Side-chain swaps in a nanobody against a carrier domain-containing protein

The target is a carrier domain-containing protein from Actinomycetes.

Target sequence: MTTDAGPGTRHRLPARPAGPAAGPDPTRSTPMNEPLSPDRIRADVAELLGCDPAEIEPDEDLRDLGLDSVRLMTLVERWRAEGAPELELPDLAEKPELAHWTALLTGAAS

Starting nanobody, numbered sequentially along the chain: QVQLVETGGGLVQPGGSLRLSCTASGYTYDDYIDNWVRQAPGKGLEWLSGILWNGGFIYYVDSVKGRFTISRDNAKNTLYLQMNSLQPDDTAVYFCARLVFGEPFHLEDYWGQGTQVTVSS

Every structure and effect on binding described here is computed rather than measured.

1. Problem: What is the expected effect on binding of the swap E103→Q in the binder's CDR3? Solution: Essentially none is expected. The pose shifts, but both glutamate and glutamine only graze target R63, which suggests the charge contributes little here. The starting design remains the template, the best design so far, on which each trial builds.

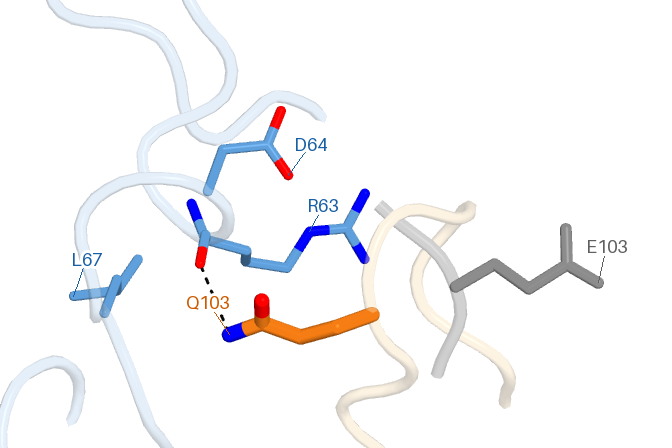
E103→Q near target R63, D64 and L67, with the old side chain gray, the new one orange and target residues blue. Throughout, dashed lines are the polar contacts of just the one model drawn; some don't hold up in repeat predictions, and the text doesn't count them.

2. Problem: Do I33→L in CDR1 and Y59→F in CDR2 make this a weaker binder? Solution: Yes, it is predicted to be weaker. In the template, both residues rest against target M73 and L89, and I33 also meets target S69. The variant cannot be placed reliably, so contacts cannot show whether the altered branching or the missing hydroxyl matters. Neither swap is kept.

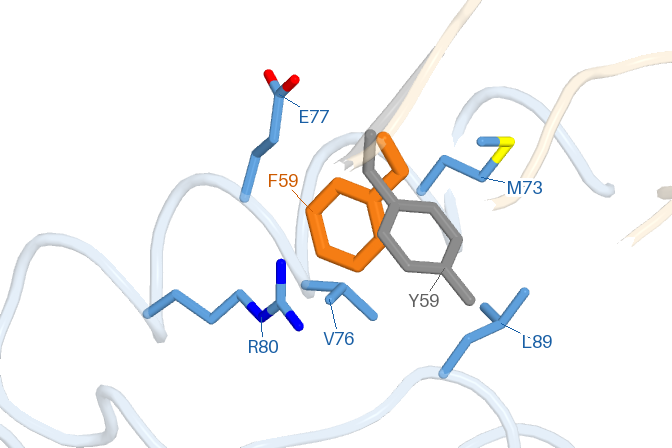
Y59→F beside target M73, E77, R80 and L89.

3. Problem: I'm worried that L52→Y in CDR2 and L107→F in CDR3 might harm binding. Should I be? Solution: Yes, binding is predicted to worsen. Binder L52 lies against target S69, and binder L107 against target A93. Aromatic rings may be too bulky at one or both sites, but the variant's pose is too uncertain to tell. The template stands.

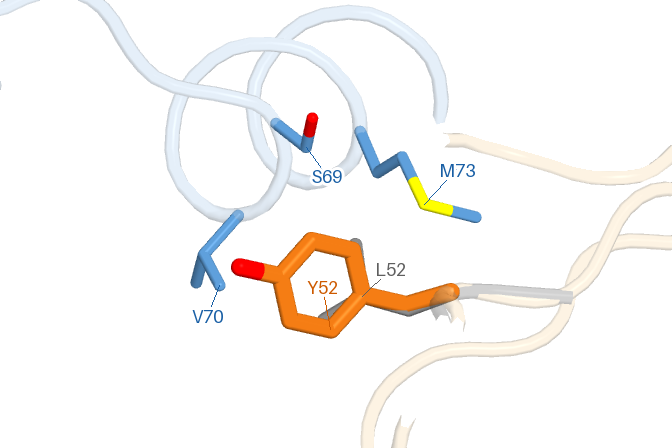
L52→Y near target S69, V70 and M73.

4. Problem: Should I expect G50→R in CDR2 and D109→F in CDR3 to boost binding? Solution: Yes, a large boost is predicted. Binder G50 hardly reaches target M73, and D109 has no lasting contact. In a shifted pose, the arginine lies along target M73 and L89 and forms salt bridges with target E77 and E88, despite the positive target R80 nearby. The phenylalanine covers target L89 and P90, and binder L99 gains target A93. Buried nonpolar surface and paired charges may both help, though their shares cannot be separated. Both swaps enter the template.

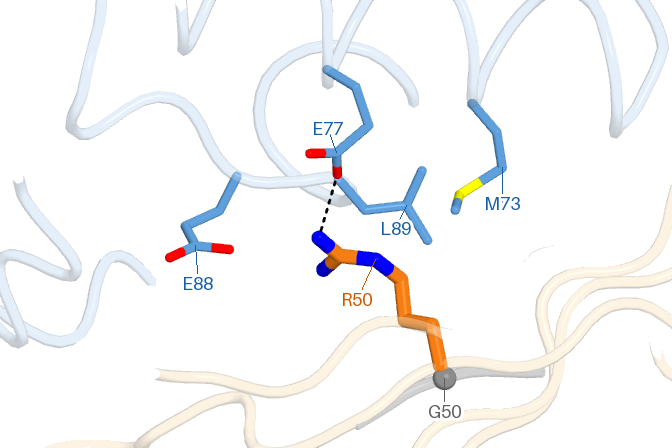
G50→R among target M73, E77, E88 and L89.

5. Problem: Could you advise whether D31→K in CDR1 and L99→V in CDR3 weaken or strengthen the binder's grip? Solution: They greatly weaken the predicted grip. Binder D31 hydrogen-bonds to the side chain and backbone of target S69, while L99 touches target L89 and A93. Lysine might seem a better neighbor for the acidic target D68, yet no dependable pose emerges. Losing the hydrogen bonds or leucine's reach could be responsible. Both swaps are dropped.

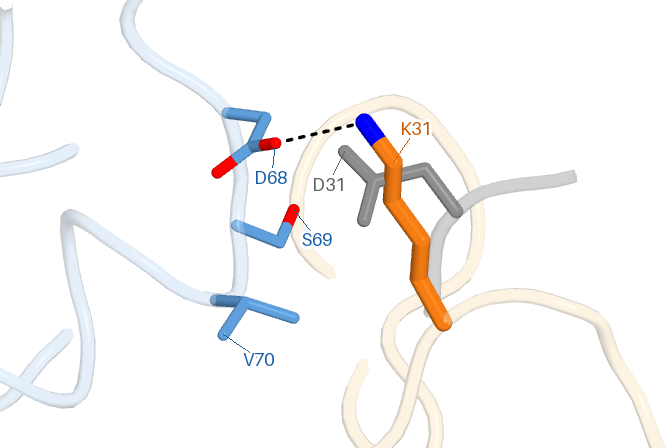
D31→K beside target D68, S69 and V70.

6. Problem: In short, how should F57→I in CDR2 and L99→D affect binding? Solution: They are expected to diminish it sharply. Binder F57 covers target V70 and M73, and L99 meets target L89 and A93. The variant has no trustworthy pose, but removing a ring and putting a charge against nonpolar surface are both plausible costs. The template is unchanged.

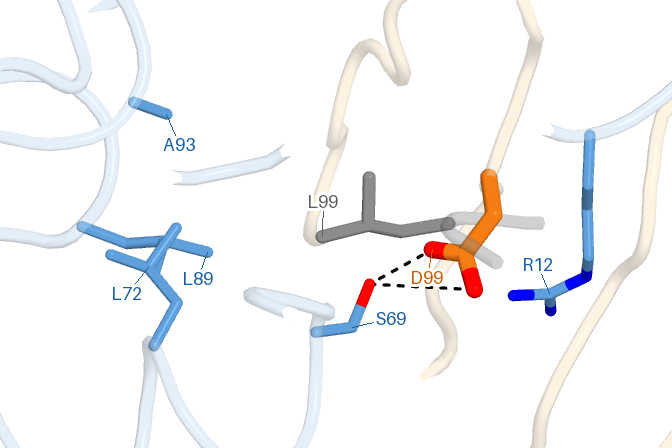
L99→D with target L72, L89 and A93.

7. Problem: Do L52→N and F57→Y make this a weaker binder? Solution: No, a stronger one is predicted. Where leucine simply touches target S69, asparagine makes a hydrogen bond. Tyrosine keeps a ring on target M73, trades target V70 for T74 and E77, and hydrogen-bonds to that glutamate. The pose shifts, and binder R50 loses its salt bridge to target E77. Giving polar target groups suitable partners probably outweighs that loss. Both swaps are carried forward.

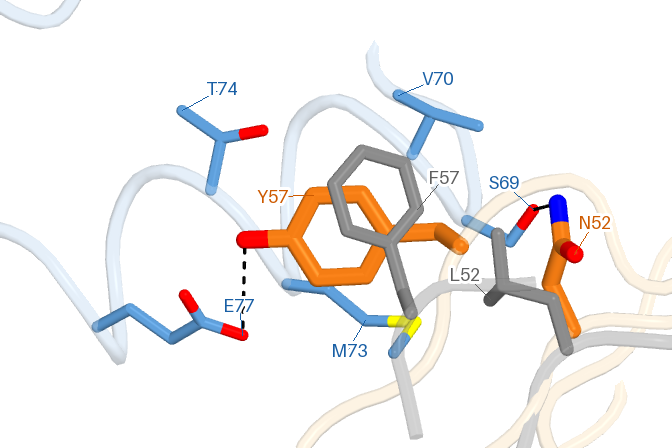
F57→Y and L52→N with target S69, M73, T74 and E77.

8. Problem: Should I worry about making Y32→H and I33→K in CDR1? Solution: Yes, binding is predicted to worsen greatly. Binder Y32 only brushes target S69, whereas I33 nestles against target S69, M73 and L89. A lysine charge in that largely nonpolar spot is a likely difficulty, although the swaps come together and the new pose is unreliable. Neither is retained.

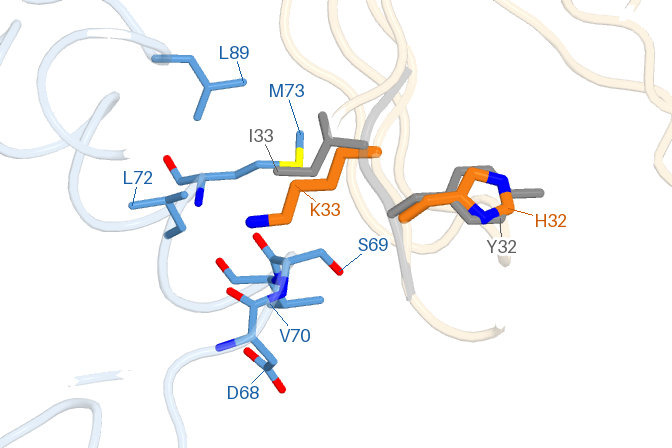
I33→K and Y32→H near target S69, M73 and L89.

9. Problem: Should I expect H106→G in CDR3 to boost binding? Solution: Yes, a boost is predicted. The histidine's backbone hydrogen-bonds to target R63, which glycine scarcely touches. However, binder F101 now packs against that arginine and forms its own backbone hydrogen bond to it, while binder Y57 loses target T74. Removing the side chain may let the loop settle better around the arginine. The template takes this swap.

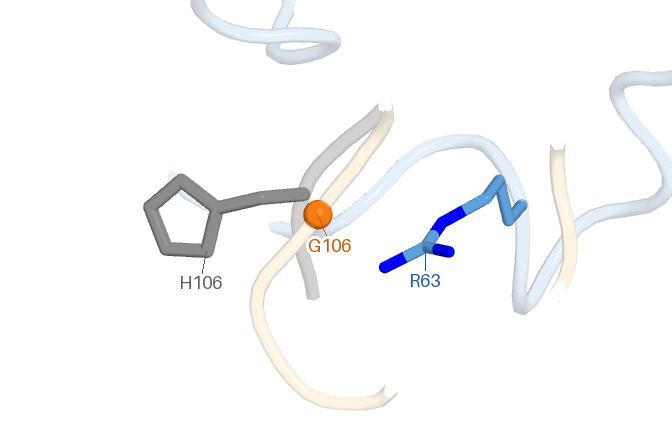
H106→G beside target R63.

10. Problem: Could you tell me whether Y57→H and F109→A weaken or strengthen the grip? Solution: They weaken the modelled grip severely. In a shifted pose, histidine keeps tyrosine's contacts with target V70 and M73 and its hydrogen bond to target E77, and even adds packing. Alanine loses the ring's hold on target L89 and P90. That loss looks the likelier cause, though neither swap is tested alone. The template stays as it is.

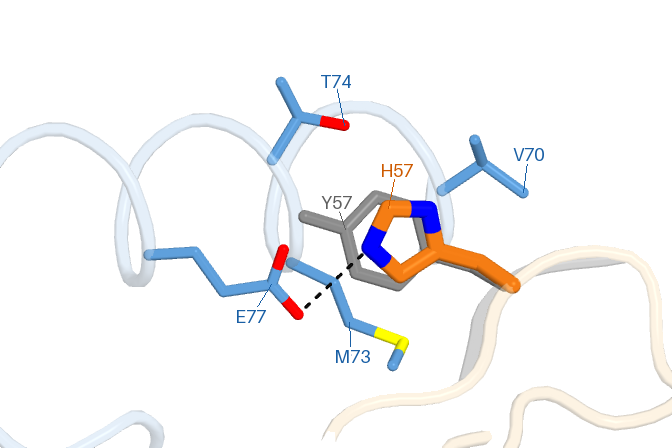
Y57→H with target V70, M73, T74 and E77.

11. Problem: What is the expected effect of D31→H together with W53→L in CDR2? Solution: Binding is expected to fall steeply. Binder W53 only skims target S69, while D31 hydrogen-bonds to it. No reliable pose is available for the variant. As in trial 5, the decline fits a useful role for the aspartate, but the second swap could contribute. Both are discarded.

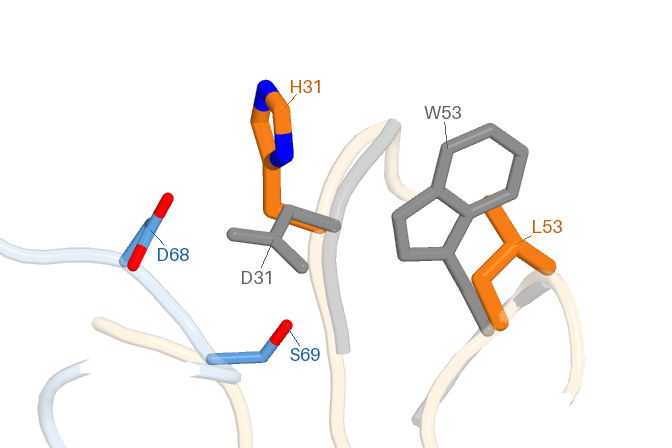
D31→H and W53→L near target D68 and S69.

12. Problem: Does G106→N make this a weaker binder? Solution: Yes, the prediction is weaker binding. Asparagine engages target R63 more than glycine does, through packing and a backbone hydrogen bond. But the pose shifts, binder F101 and E103 lose their backbone bonds to that arginine, and F101 also stops packing against it. Like histidine, asparagine seems to gain its own contact at its neighbors' expense. Glycine stays.

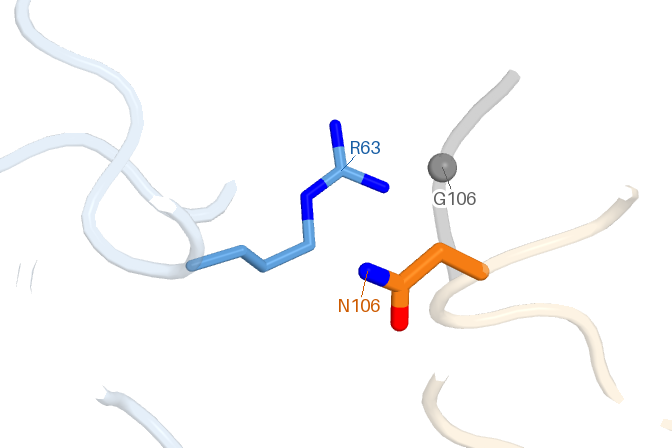
G106→N beside target R63.

13. Problem: I'm worried that G102→Q and E103→Q in CDR3 might harm binding. Should I be? Solution: Yes, a large loss is predicted. Binder position 102 only grazes target R63 before and after. In a shifted pose, position 103 exchanges its backbone bond to target R63 for packing, and hydrogen-bonds to target D64. These contacts do not explain so large a drop. Since E103→Q alone is neutral in the starting design, the loop may need glycine's flexibility at 102. The template holds.

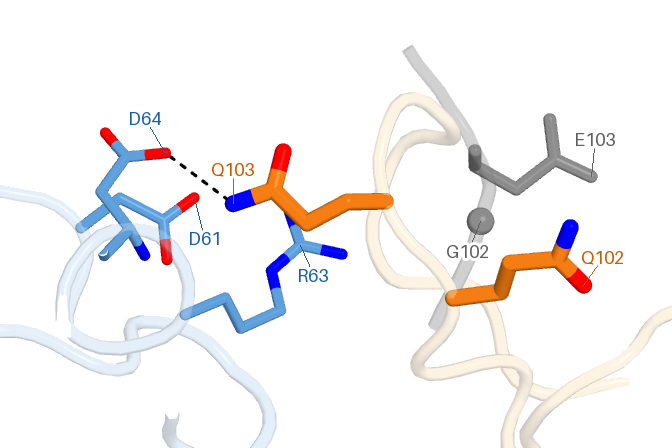
E103→Q and G102→Q near target D61, R63 and D64.

14. Problem: Should I expect a boost from Y57→T and F109→E? Solution: No, expect a steep decline. Threonine still touches target M73 but lacks tyrosine's contact with target V70 and hydrogen bond to target E77. Glutamate merely brushes target P90 and T9 to H11, where phenylalanine covers target L89 and P90. The pose shifts, and the loss of either ring could contribute. Neither swap goes forward.

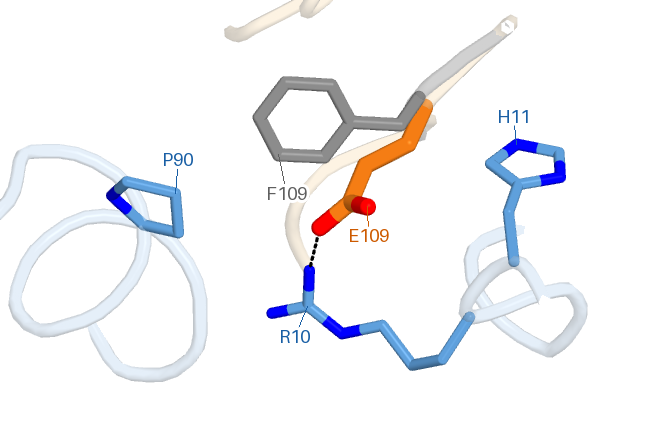
F109→E with target R10, H11 and P90.

15. Problem: Could you advise whether F105→E and F109→V, both in CDR3, loosen or tighten the grip? Solution: They greatly loosen the predicted grip. Either residue at binder position 105 hardly meets target R63. Valine keeps none of phenylalanine's packing on target L89 and P90, and as the pose shifts, binder F101 loses its hydrogen bond to target R63. Being nonpolar may not suffice at 109 without reach, although the added charge could also matter. The template is retained.

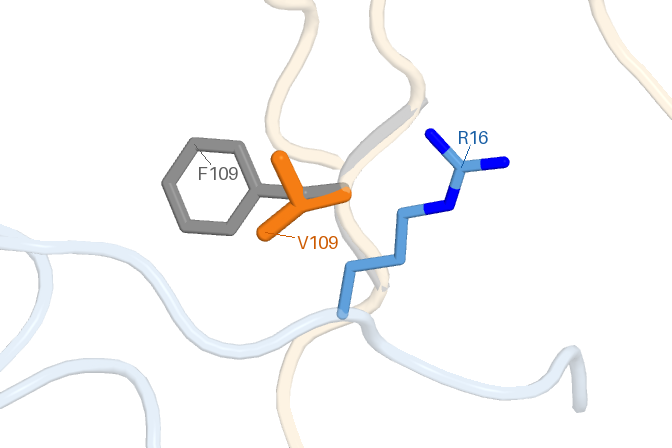
F109→V with target R16.

16. Problem: Briefly, what should R50→Y and F109→L do to binding? Solution: They are expected to diminish it greatly. Tyrosine preserves arginine's packing on target M73 and L89 and adds a hydrogen bond to target R80, but forfeits the salt bridge with target E88. Leucine loses target L89 and only skims target P90. The missing charge pair, the missing ring or both may account for the drop. Both swaps are left behind.

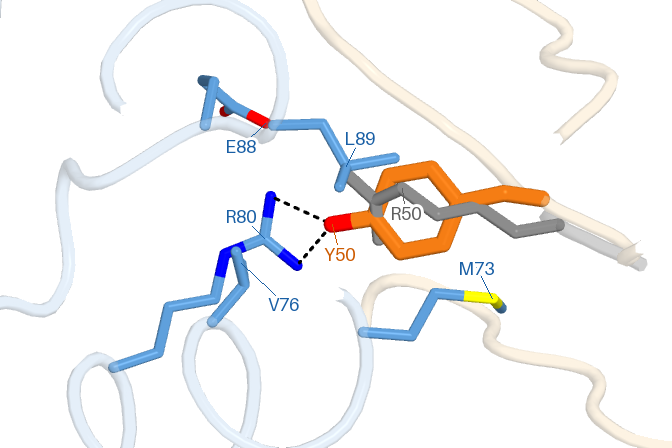
R50→Y among target M73, R80, E88 and L89.

17. Problem: Does I33→L on its own make this a weaker binder? Solution: Yes, computed binding is weaker. Leucine touches the same target residues as isoleucine: S69, M73 and L89. Yet the pose shifts, binder N52 loses its hydrogen bond to target S69, and binder F101 no longer packs against target R63. Isoleucine's branching seems to seat the binder so that these other contacts can form. Isoleucine stays.

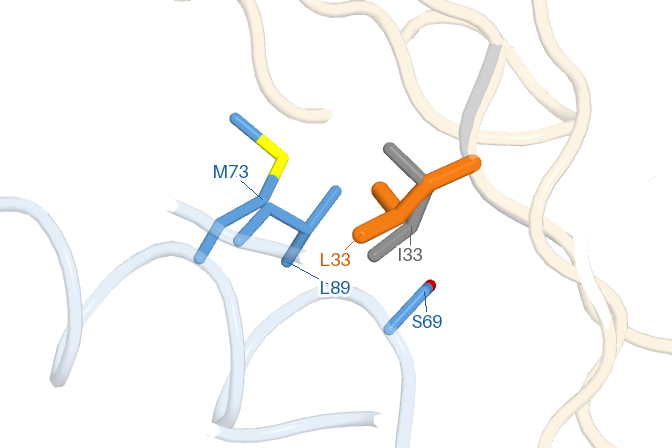
I33→L against target S69, M73 and L89.

The best design overall is the template from trial 9, carrying G50→R, L52→N, F57→Y, H106→G and D109→F. It is predicted to bind far better than the starting design, and its interface is modelled with confidence.

Final sequence: QVQLVETGGGLVQPGGSLRLSCTASGYTYDDYIDNWVRQAPGKGLEWLSRINWNGGYIYYVDSVKGRFTISRDNAKNTLYLQMNSLQPDDTAVYFCARLVFGEPFGLEFYWGQGTQVTVSS

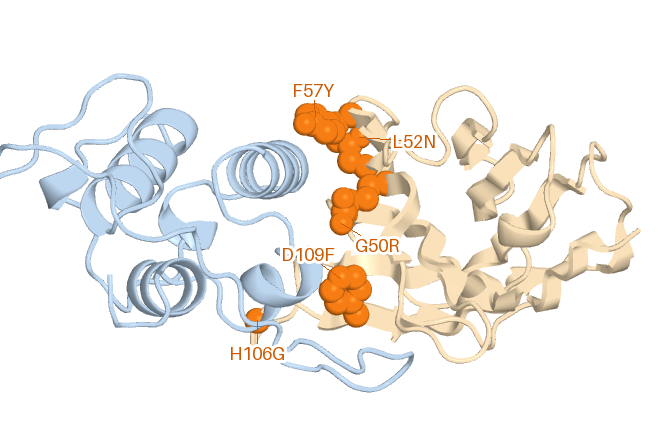
The final complex, with the target pale blue, the binder pale orange and the side chains that differ from the start as orange spheres.

What does this target want from a binder? The predictions favor covering the nonpolar surface formed by target M73, L89, P90 and A93, using binder I33, framework W47, R50, L99, L107 and F109. Shape appears to count, since isoleucine outperforms leucine at 33. Every variant replacing F109 fares far worse, although each also carries a second swap.

Around that surface, they favor matched polar partners: arginine at binder position 50 for target E88, tyrosine at 57 for target E77, and aspartate at 31 and asparagine at 52 for target S69. These preferences all come from paired swaps. In CDR3, glycine at 106 is favored in its own right, apparently because it lets binder F101 and E103 engage target R63, while F101 also covers target L67 to S69 and L72.

The predictions argue against histidine or asparagine at binder position 106. With less certainty, they also discourage charges at 33 or 99, smaller side chains at 109, and replacing G102.